Tuning a nanobody against an ArsR family regulator

The target, an ArsR family transcriptional regulator from the Terrabacteria group: MDTTTFSALSEPTRLRIVELLLDGSLTVGDIADRLHIRQPQASKHLRTLLESGLVEVQAAANRRHYKLRPEPLQAMDAWLDDYRKMWEGRYDKLDDYLQQLKEREHQQNDNLGGMSSGEQNDV

The starting nanobody: QVQLVESGGGLAKPGGSLRLSCVATGTIRNIIAVGWYRQAPGKDRELVAEIYGKSNINYADSVKGRFTISRDDAKNAVYLQMSDLKSEDTAVYYCNIRTYYEIPDGLDTYNYWGQGTRVTVSS

The two are predicted to dock like this:
Amino acid sequence: MDTTTFSALSEPTRLRIVELLLDGSLTVGDIADRLHIRQPQASKHLRTLLESGLVEVQAAANRRHYKLRPEPLQAMDAWLDDYRKMWEGRYDKLDDYLQQLKEREHQQNDNLGGMSSGEQNDV
Amino acid sequence: QVQLVESGGGLAKPGGSLRLSCVATGTIRNIIAVGWYRQAPGKDRELVAEIYGKSNINYADSVKGRFTISRDDAKNAVYLQMSDLKSEDTAVYYCNIRTYYEIPDGLDTYNYWGQGTRVTVSS
Repeated sequence: MDTTTFSALSEPTRLRIVELLLDGSLTVGDIADRLHIRQPQASKHLRTLLESGLVEVQAAANRRHYKLRPEPLQAMDAWLDDYRKMWEGRYDKLDDYLQQLKEREHQQNDNLGGMSSGEQNDV
Repeated sequence: QVQLVESGGGLAKPGGSLRLSCVATGTIRNIIAVGWYRQAPGKDRELVAEIYGKSNINYADSVKGRFTISRDDAKNAVYLQMSDLKSEDTAVYYCNIRTYYEIPDGLDTYNYWGQGTRVTVSS
């Protein structure tokens, strides 16, 4: 898992820029207007997003549009899938352990039942 | 004037290995990504591998597990280690370095390309 994607998204303005770009590409002016920030501020955030690989530039005639690259978000999704699979494996091991505890409890009750009458938890 | 110089191409047998190298002849600033593309005869140029930033690496599905991209910032170099070569890997391989620069209305990108190094995989 590349921490560069998390670092780029941890800043609230950059997260909002990424969210704006989900619907398509925008110019720096469009981004600045929608976020109510100055163009130099938007450009600074876009520089970080370009360097992280979260966005790319599309040149169209006299304008530059910024659009999302899906690859960093797909990598984050894949990393979360691996983490989820790890925890699913721990639930399986916990279930196995709990079944072993039930078996040990039954064996202990069987052994103690021969020494004492009226053992109640024999199920 | 910056140039990218590729080396390491040549003839290989199926299952063989090659290591491609790409060295920049000058200083490149504002790097977004480094990578390798390839173009087989009669086909479009396609991405093989790329590194965004320090460690955000993407591979084409056809080369995952067989190729490894790396970079050496001290040498201004980008490498592609190719293992388990297949006939479909036959192509001209191009080094790419993508940069950004400021324009009045935001940021734009520029791609440096090498001249290409031929890789031929045949029995």

The site centers on the target helix bearing Arg47, Leu50 and Glu51. It extends to Val57, Arg63, Arg64 and Tyr66 on the strands, Arg69 and Glu71 just beyond them, and the N-terminus around Asp2. Residues are numbered sequentially along each chain, without an antibody numbering scheme. Every structure and outcome here is a computer prediction, and no binding has been measured. Each mutant is compared with the parent sequence, meaning the best design so far.

We begin in the nanobody's CDR2 with Tyr52Phe. The tyrosine rests against target Gly53 and Arg69 and hydrogen bonds to the arginine. The mutation is expected to enhance affinity, and it joins the parent sequence. Phenylalanine keeps the packing without the hydrogen bond, suggesting that the ring is the useful part.

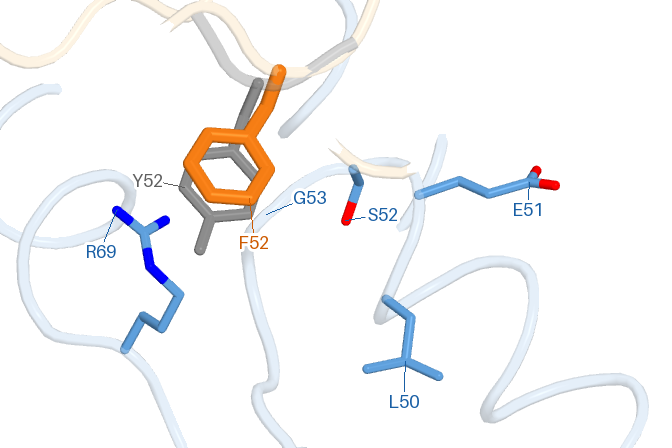
Tyr52Phe near target Gly53 and Arg69, with the old side chain gray, the new one orange and target residues blue. In every panel, a dashed line is a polar contact in that particular model; the text follows the consensus of the predictions, so the two can differ.

Tyr100Arg changes a CDR3 residue that packs against target Arg47 and Glu51 and hydrogen bonds to the latter. Expected affinity falls sharply, and the mutant has no reliable docked structure. Arginine might pair with Glu51, but it gives up the aromatic ring and brings positive charge close to Arg47.

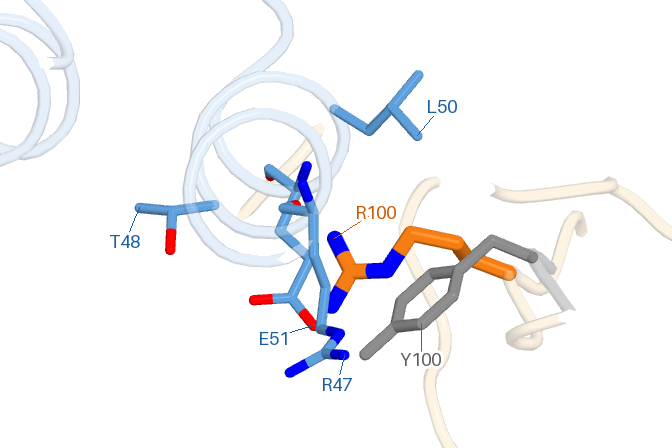
Tyr100Arg, overlaid on the parent pose, with target Arg47, Leu50 and Glu51.

Further along CDR3, Gly106Arg replaces a glycine that grazes target Val28, Gln39, Ser43 and Tyr66. This is expected to reduce affinity greatly. The complex cannot be modelled with confidence, perhaps because the loop needs glycine's small size or backbone flexibility here.

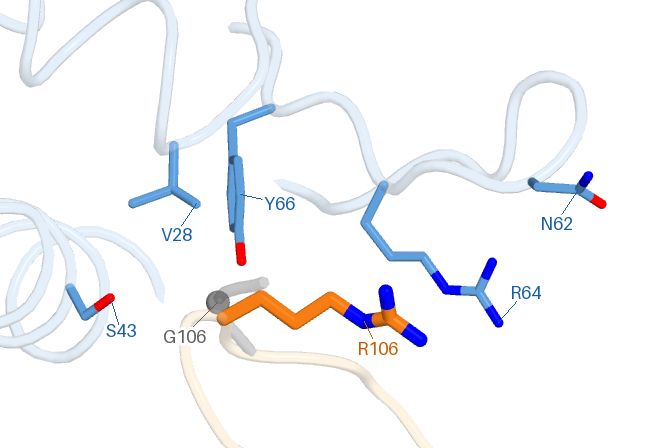
Gly106Arg with target Val28, Ser43, Arg64 and Tyr66.

Ile103Gln puts a polar amide in place of a CDR3 side chain that only brushes target Arg64. A large drop in affinity is predicted, and the binding mode becomes uncertain. So light a contact does not explain it, though isoleucine may help shape the loop.

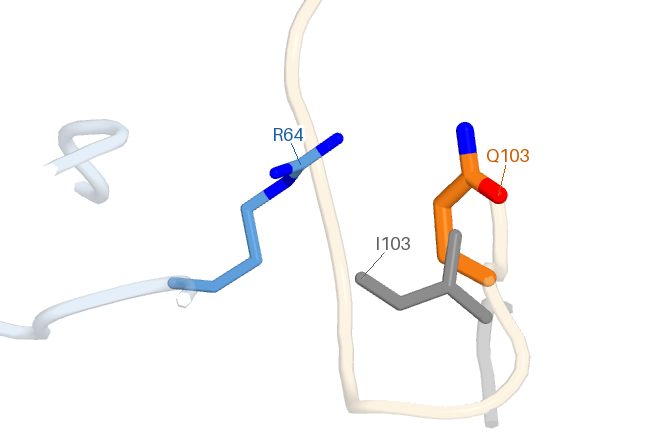
Ile103Gln beside target Arg64.

The next mutant is Gly53Val + Lys54Leu + Leu107Asp. In CDR2, Gly53 lightly touches target Glu51, and Lys54 skims target Thr4. In CDR3, Leu107 lies against target Leu46, Arg47 and Leu50, with its backbone hydrogen bonded to Tyr66. The combination is expected to enhance affinity and becomes the parent sequence.

Val53 and Leu54 both pack on target Glu51 and form backbone-to-backbone hydrogen bonds with it, while Leu54 also touches Ser52 and bonds to Thr4 through its backbone. Asp107 trades the leucine contacts for a salt bridge with target Arg47, keeping the Tyr66 bond. Elsewhere, the nanobody's Asn56 and Pro104 gain hydrogen bonds to target Thr5 and Gln39, respectively, and its Ser55 loses one to Asp2. A snugger CDR2 and better charge pairing could both contribute, but their effects cannot be separated.

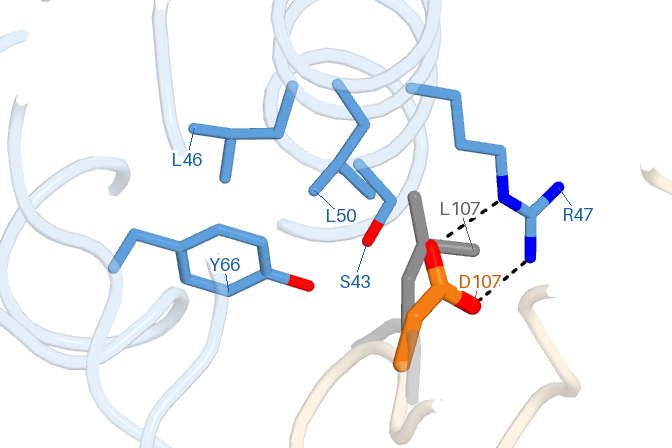
Leu107Asp with target Leu46, Arg47, Leu50 and Tyr66.

Ser55Gly removes a CDR2 side chain now barely in contact with target Asp2 and Thr4. Expected affinity rises, so the glycine is carried forward. Its contacts are just as faint and offer no explanation, but it may let the CDR2 turn bend more comfortably.

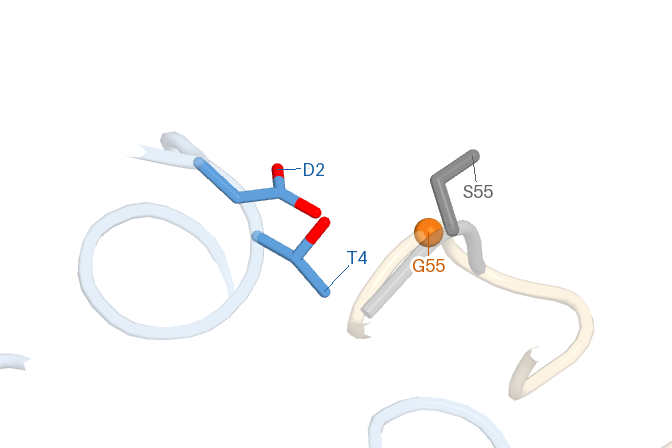
Ser55Gly near target Asp2 and Thr4.

Glu50Leu + Asp105Val + Asp107Ser replaces nanobody acids that form salt bridges with target Arg69, Arg63 and Arg47, respectively. The mutant is expected to reduce affinity severely. Leu50 in CDR2 finds no lasting contact, Val105 leans on target Arg64, and Ser107 retains only the backbone bond to Tyr66. Losing charge pairing on this arginine-rich surface is the likely cause, although no single mutation can be blamed.

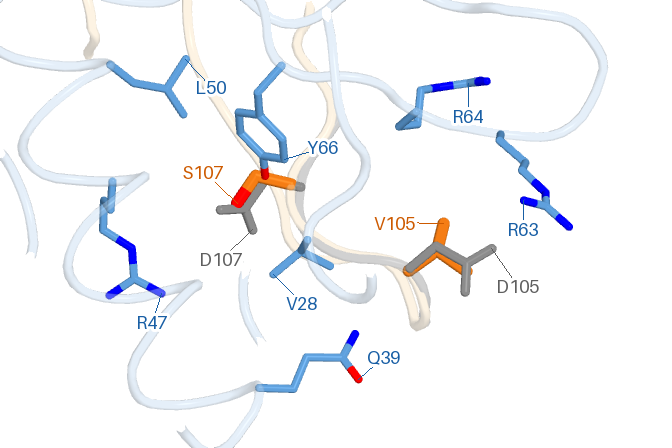
Asp107Ser and Asp105Val with target Arg47, Arg63, Arg64 and Tyr66.

Leu54Lys + Gly55Ser + Tyr110Asp restores two starting residues and adds an acid to CDR3. Leu54 sits on target Glu51 and Ser52, Gly55 grazes Asp2 and Thr4, and Tyr110 has no consistent target contact. Together they are expected to reduce affinity. All three positions keep the same contact pattern, leaving the cause unclear, though the result agrees with the earlier preference for glycine at 55.

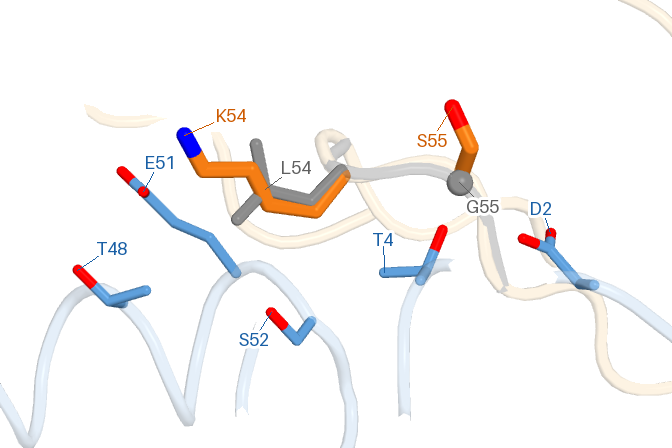
Leu54Lys and Gly55Ser with target Asp2, Thr4, Glu51 and Ser52.

Asn58Asp adds a charge where CDR2 lightly meets target Arg69 and Glu71. Predicted affinity is essentially unchanged, and the parent sequence stays. The aspartate makes a salt bridge with Arg69 but also approaches the negative Glu71, so attraction and repulsion may cancel.

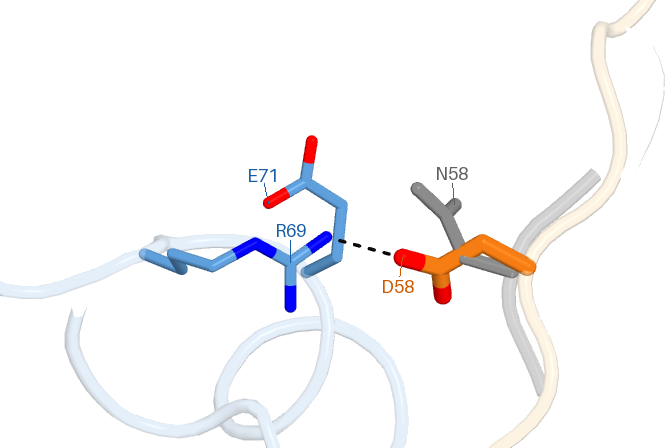
Asn58Asp with target Arg69 and Glu71.

Gly106Leu places a hydrophobic side chain at the CDR3 position skimming target Val28, Ser43 and Tyr66. It is expected to reduce affinity substantially. Leucine ends up barely touching target Arg64. The nanobody's Tyr100 loses its hold on Glu51 and its Asp107 stops packing on Arg47, while its Asn30 gains a hydrogen bond to that arginine. Bulk at 106 appears to displace the loop, whether charged or not.

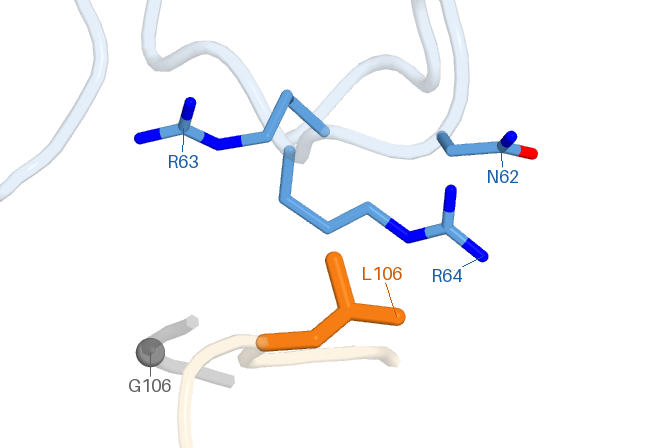
Gly106Leu with target Asn62, Arg63 and Arg64, the parent overlaid on the mutant's pose.

Glu102Val swaps out a CDR3 glutamate that forms a salt bridge with target Arg47. The prediction is for reduced affinity. Valine hardly reaches the arginine, and the nanobody's Tyr100 loses its hydrogen bond to target Glu51. The salt bridge may therefore also steady the neighboring tyrosine.

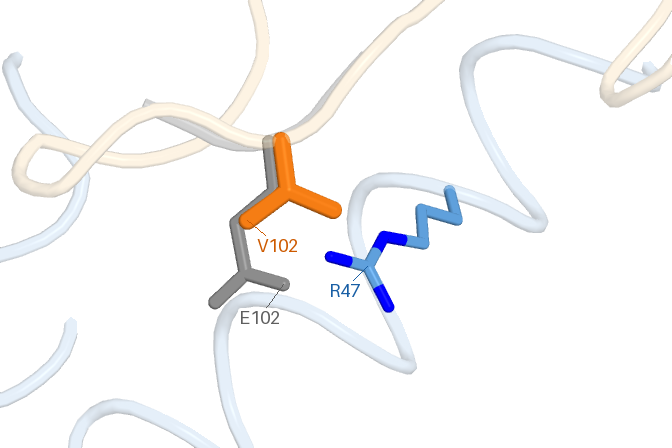
Glu102Val beside target Arg47.

Phe52Tyr returns the hydroxyl to the CDR2 ring, which now packs on target Ser52, Gly53 and Arg69. No real change in affinity is expected, and phenylalanine is kept. Tyrosine regains the Arg69 hydrogen bond and also touches target Glu51. The bond again seems dispensable, and phenylalanine's earlier advantage apparently depends on the surrounding sequence.

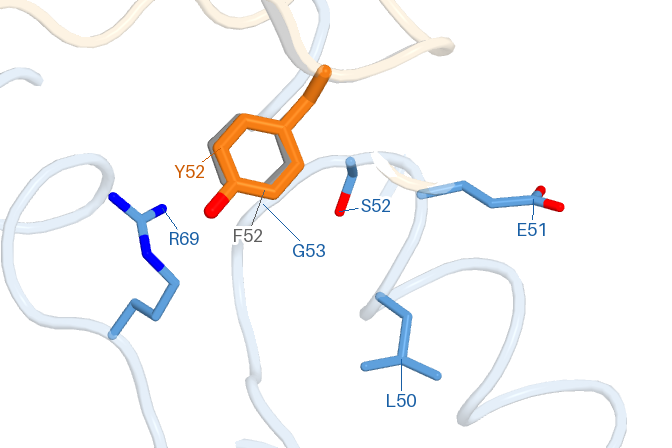
Phe52Tyr with target Glu51, Ser52, Gly53 and Arg69.

Ile31Tyr + Tyr100Gln + Glu102Trp spans CDR1 and CDR3. Ile31 just brushes target Glu51, Tyr100 engages Arg47 and Glu51, and Glu102 pairs with Arg47. Expected affinity drops steeply, and no trustworthy pose emerges. The effects are entangled, but substitutions at 100 and 102 have each already been unfavorable alone.

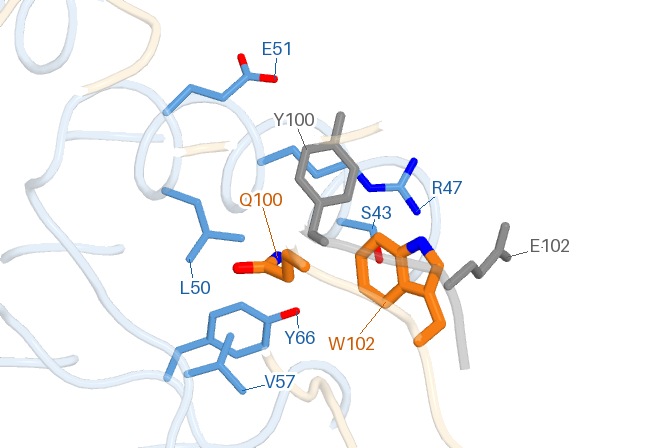
Tyr100Gln and Glu102Trp, overlaid on the parent pose, with target Arg47, Leu50 and Glu51.

Ile31Thr makes that CDR1 residue, at the fringe of target Glu51, smaller and more polar. It is expected to leave affinity about the same and is not adopted. Threonine touches Glu51 just as faintly, so the position probably contributes little.

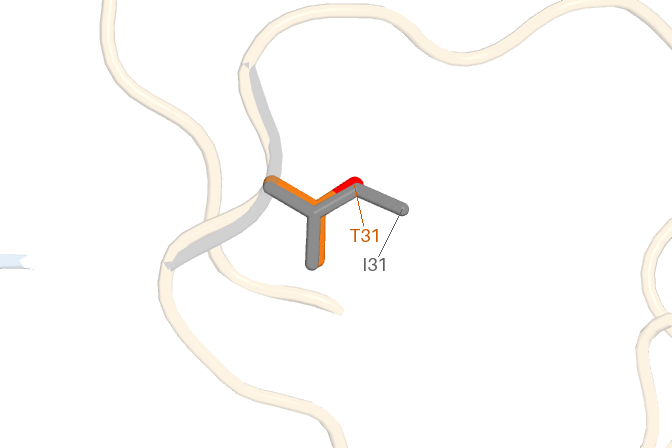
Ile31Thr, with no target residue near enough to draw.

Ile31Leu keeps the residue near target Glu51 hydrophobic but moves its branch point. Predicted affinity holds steady, so isoleucine remains. Leucine's contact is equally marginal, consistent with a position that tolerates modest changes.

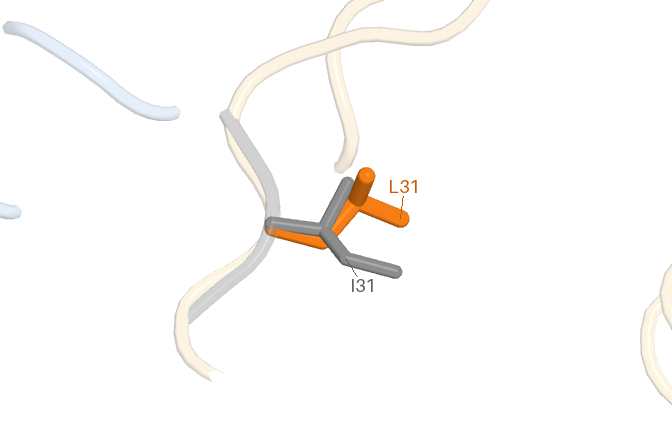
Ile31Leu, with no target residue within drawing range.

Tyr100Lys + Pro104Ile + Asp107Thr falls entirely in CDR3. Tyr100 lies on target Arg47 and Glu51, Pro104 grazes Gln39, and Asp107 pairs with Arg47 and bonds to Tyr66. This set is expected to reduce affinity heavily.

Lys100 forms a salt bridge with target Glu51 but leaves Arg47, and Ile104 still only grazes Gln39. Thr107 packs on target Arg47 and Leu50 and keeps the Tyr66 bond, but has no charge to offer. The nanobody's Ile32 shifts from target Leu50 to Glu51, and its Val53 loses the backbone bond to Glu51. The new salt bridge seemingly cannot offset the combined losses.

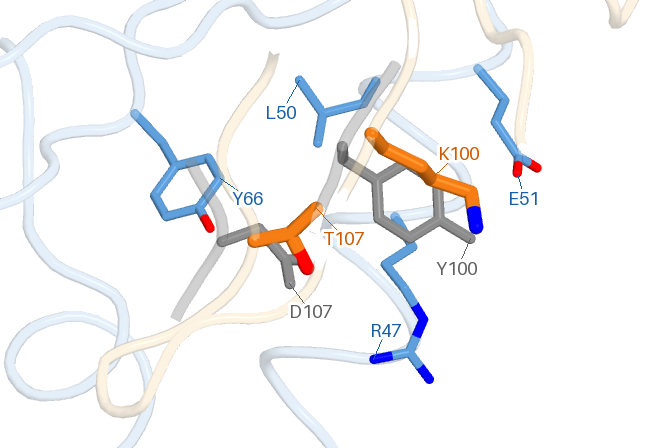
Asp107Thr and Tyr100Lys with target Arg47, Leu50, Glu51 and Tyr66.

Phe52Trp + Gly106Leu + Asp107Ser alters the ring on target Ser52, Gly53 and Arg69, the glycine near Val28, Ser43 and Tyr66, and the aspartate holding Arg47 and Tyr66. Affinity is expected to fall markedly. Tryptophan keeps the ring's contacts, but Leu106 has no stable partner and Ser107 merely brushes target Arg64. The nanobody's Val53 loses its backbone bond to target Glu51, and Tyr100 lets go of that glutamate too. New contacts with target Asp2, Glu56 and Glu71 suggest a shifted pose. Gly106Leu is very unfavorable alone, so this says little about tryptophan.

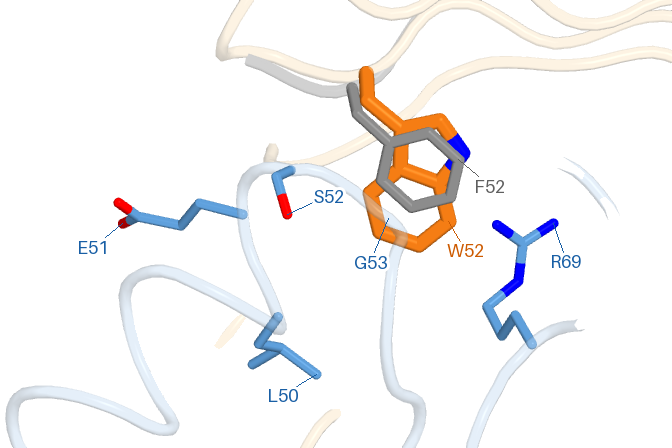
Phe52Trp with target Glu51, Ser52, Gly53 and Arg69.

The best design is therefore the parent sequence carrying Tyr52Phe + Gly53Val + Lys54Leu + Ser55Gly + Leu107Asp. It is expected to have much higher affinity than the starting nanobody, and its interface is modelled with confidence.

The final sequence: QVQLVESGGGLAKPGGSLRLSCVATGTIRNIIAVGWYRQAPGKDRELVAEIFVLGNINYADSVKGRFTISRDDAKNAVYLQMSDLKSEDTAVYYCNIRTYYEIPDGDDTYNYWGQGTRVTVSS

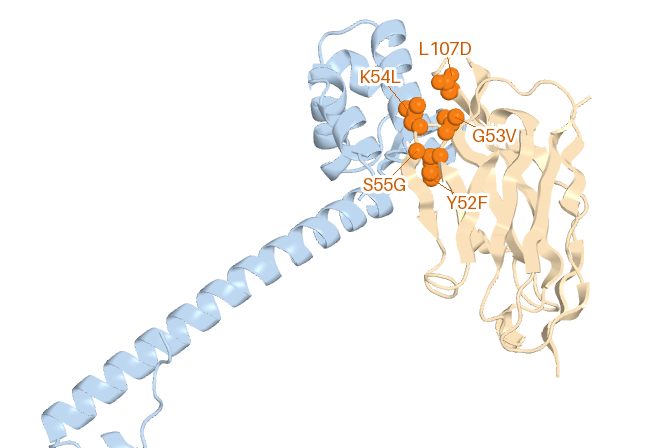
The final complex, with the target pale blue, the nanobody pale orange and side chains that differ from the start as orange spheres.

Against this target, the predictions favor a binder that meets arginines with acids. The nanobody's Glu102 and Asp107 pair with target Arg47, Asp105 with Arg63, Asp108 with Arg64, and Glu50 with Arg69. Only Glu102 is tested alone, and an extra acid at 58, close to target Glu71, brings no gain.

The predictions also favor tyrosine at nanobody position 100, spanning target Arg47 and Glu51, and phenylalanine or tyrosine at 52. Val53 and Leu54, introduced as part of a group, fit CDR2 against the target helix through packing and backbone hydrogen bonds. Glycine is preferred at 55 and 106, and isoleucine at 103, while 31 accepts threonine or leucine. The changes to avoid are bulk at 106, glutamine at 103, trading Tyr100 for a flexible polar or basic residue, and stripping away the acids that face the target's arginines.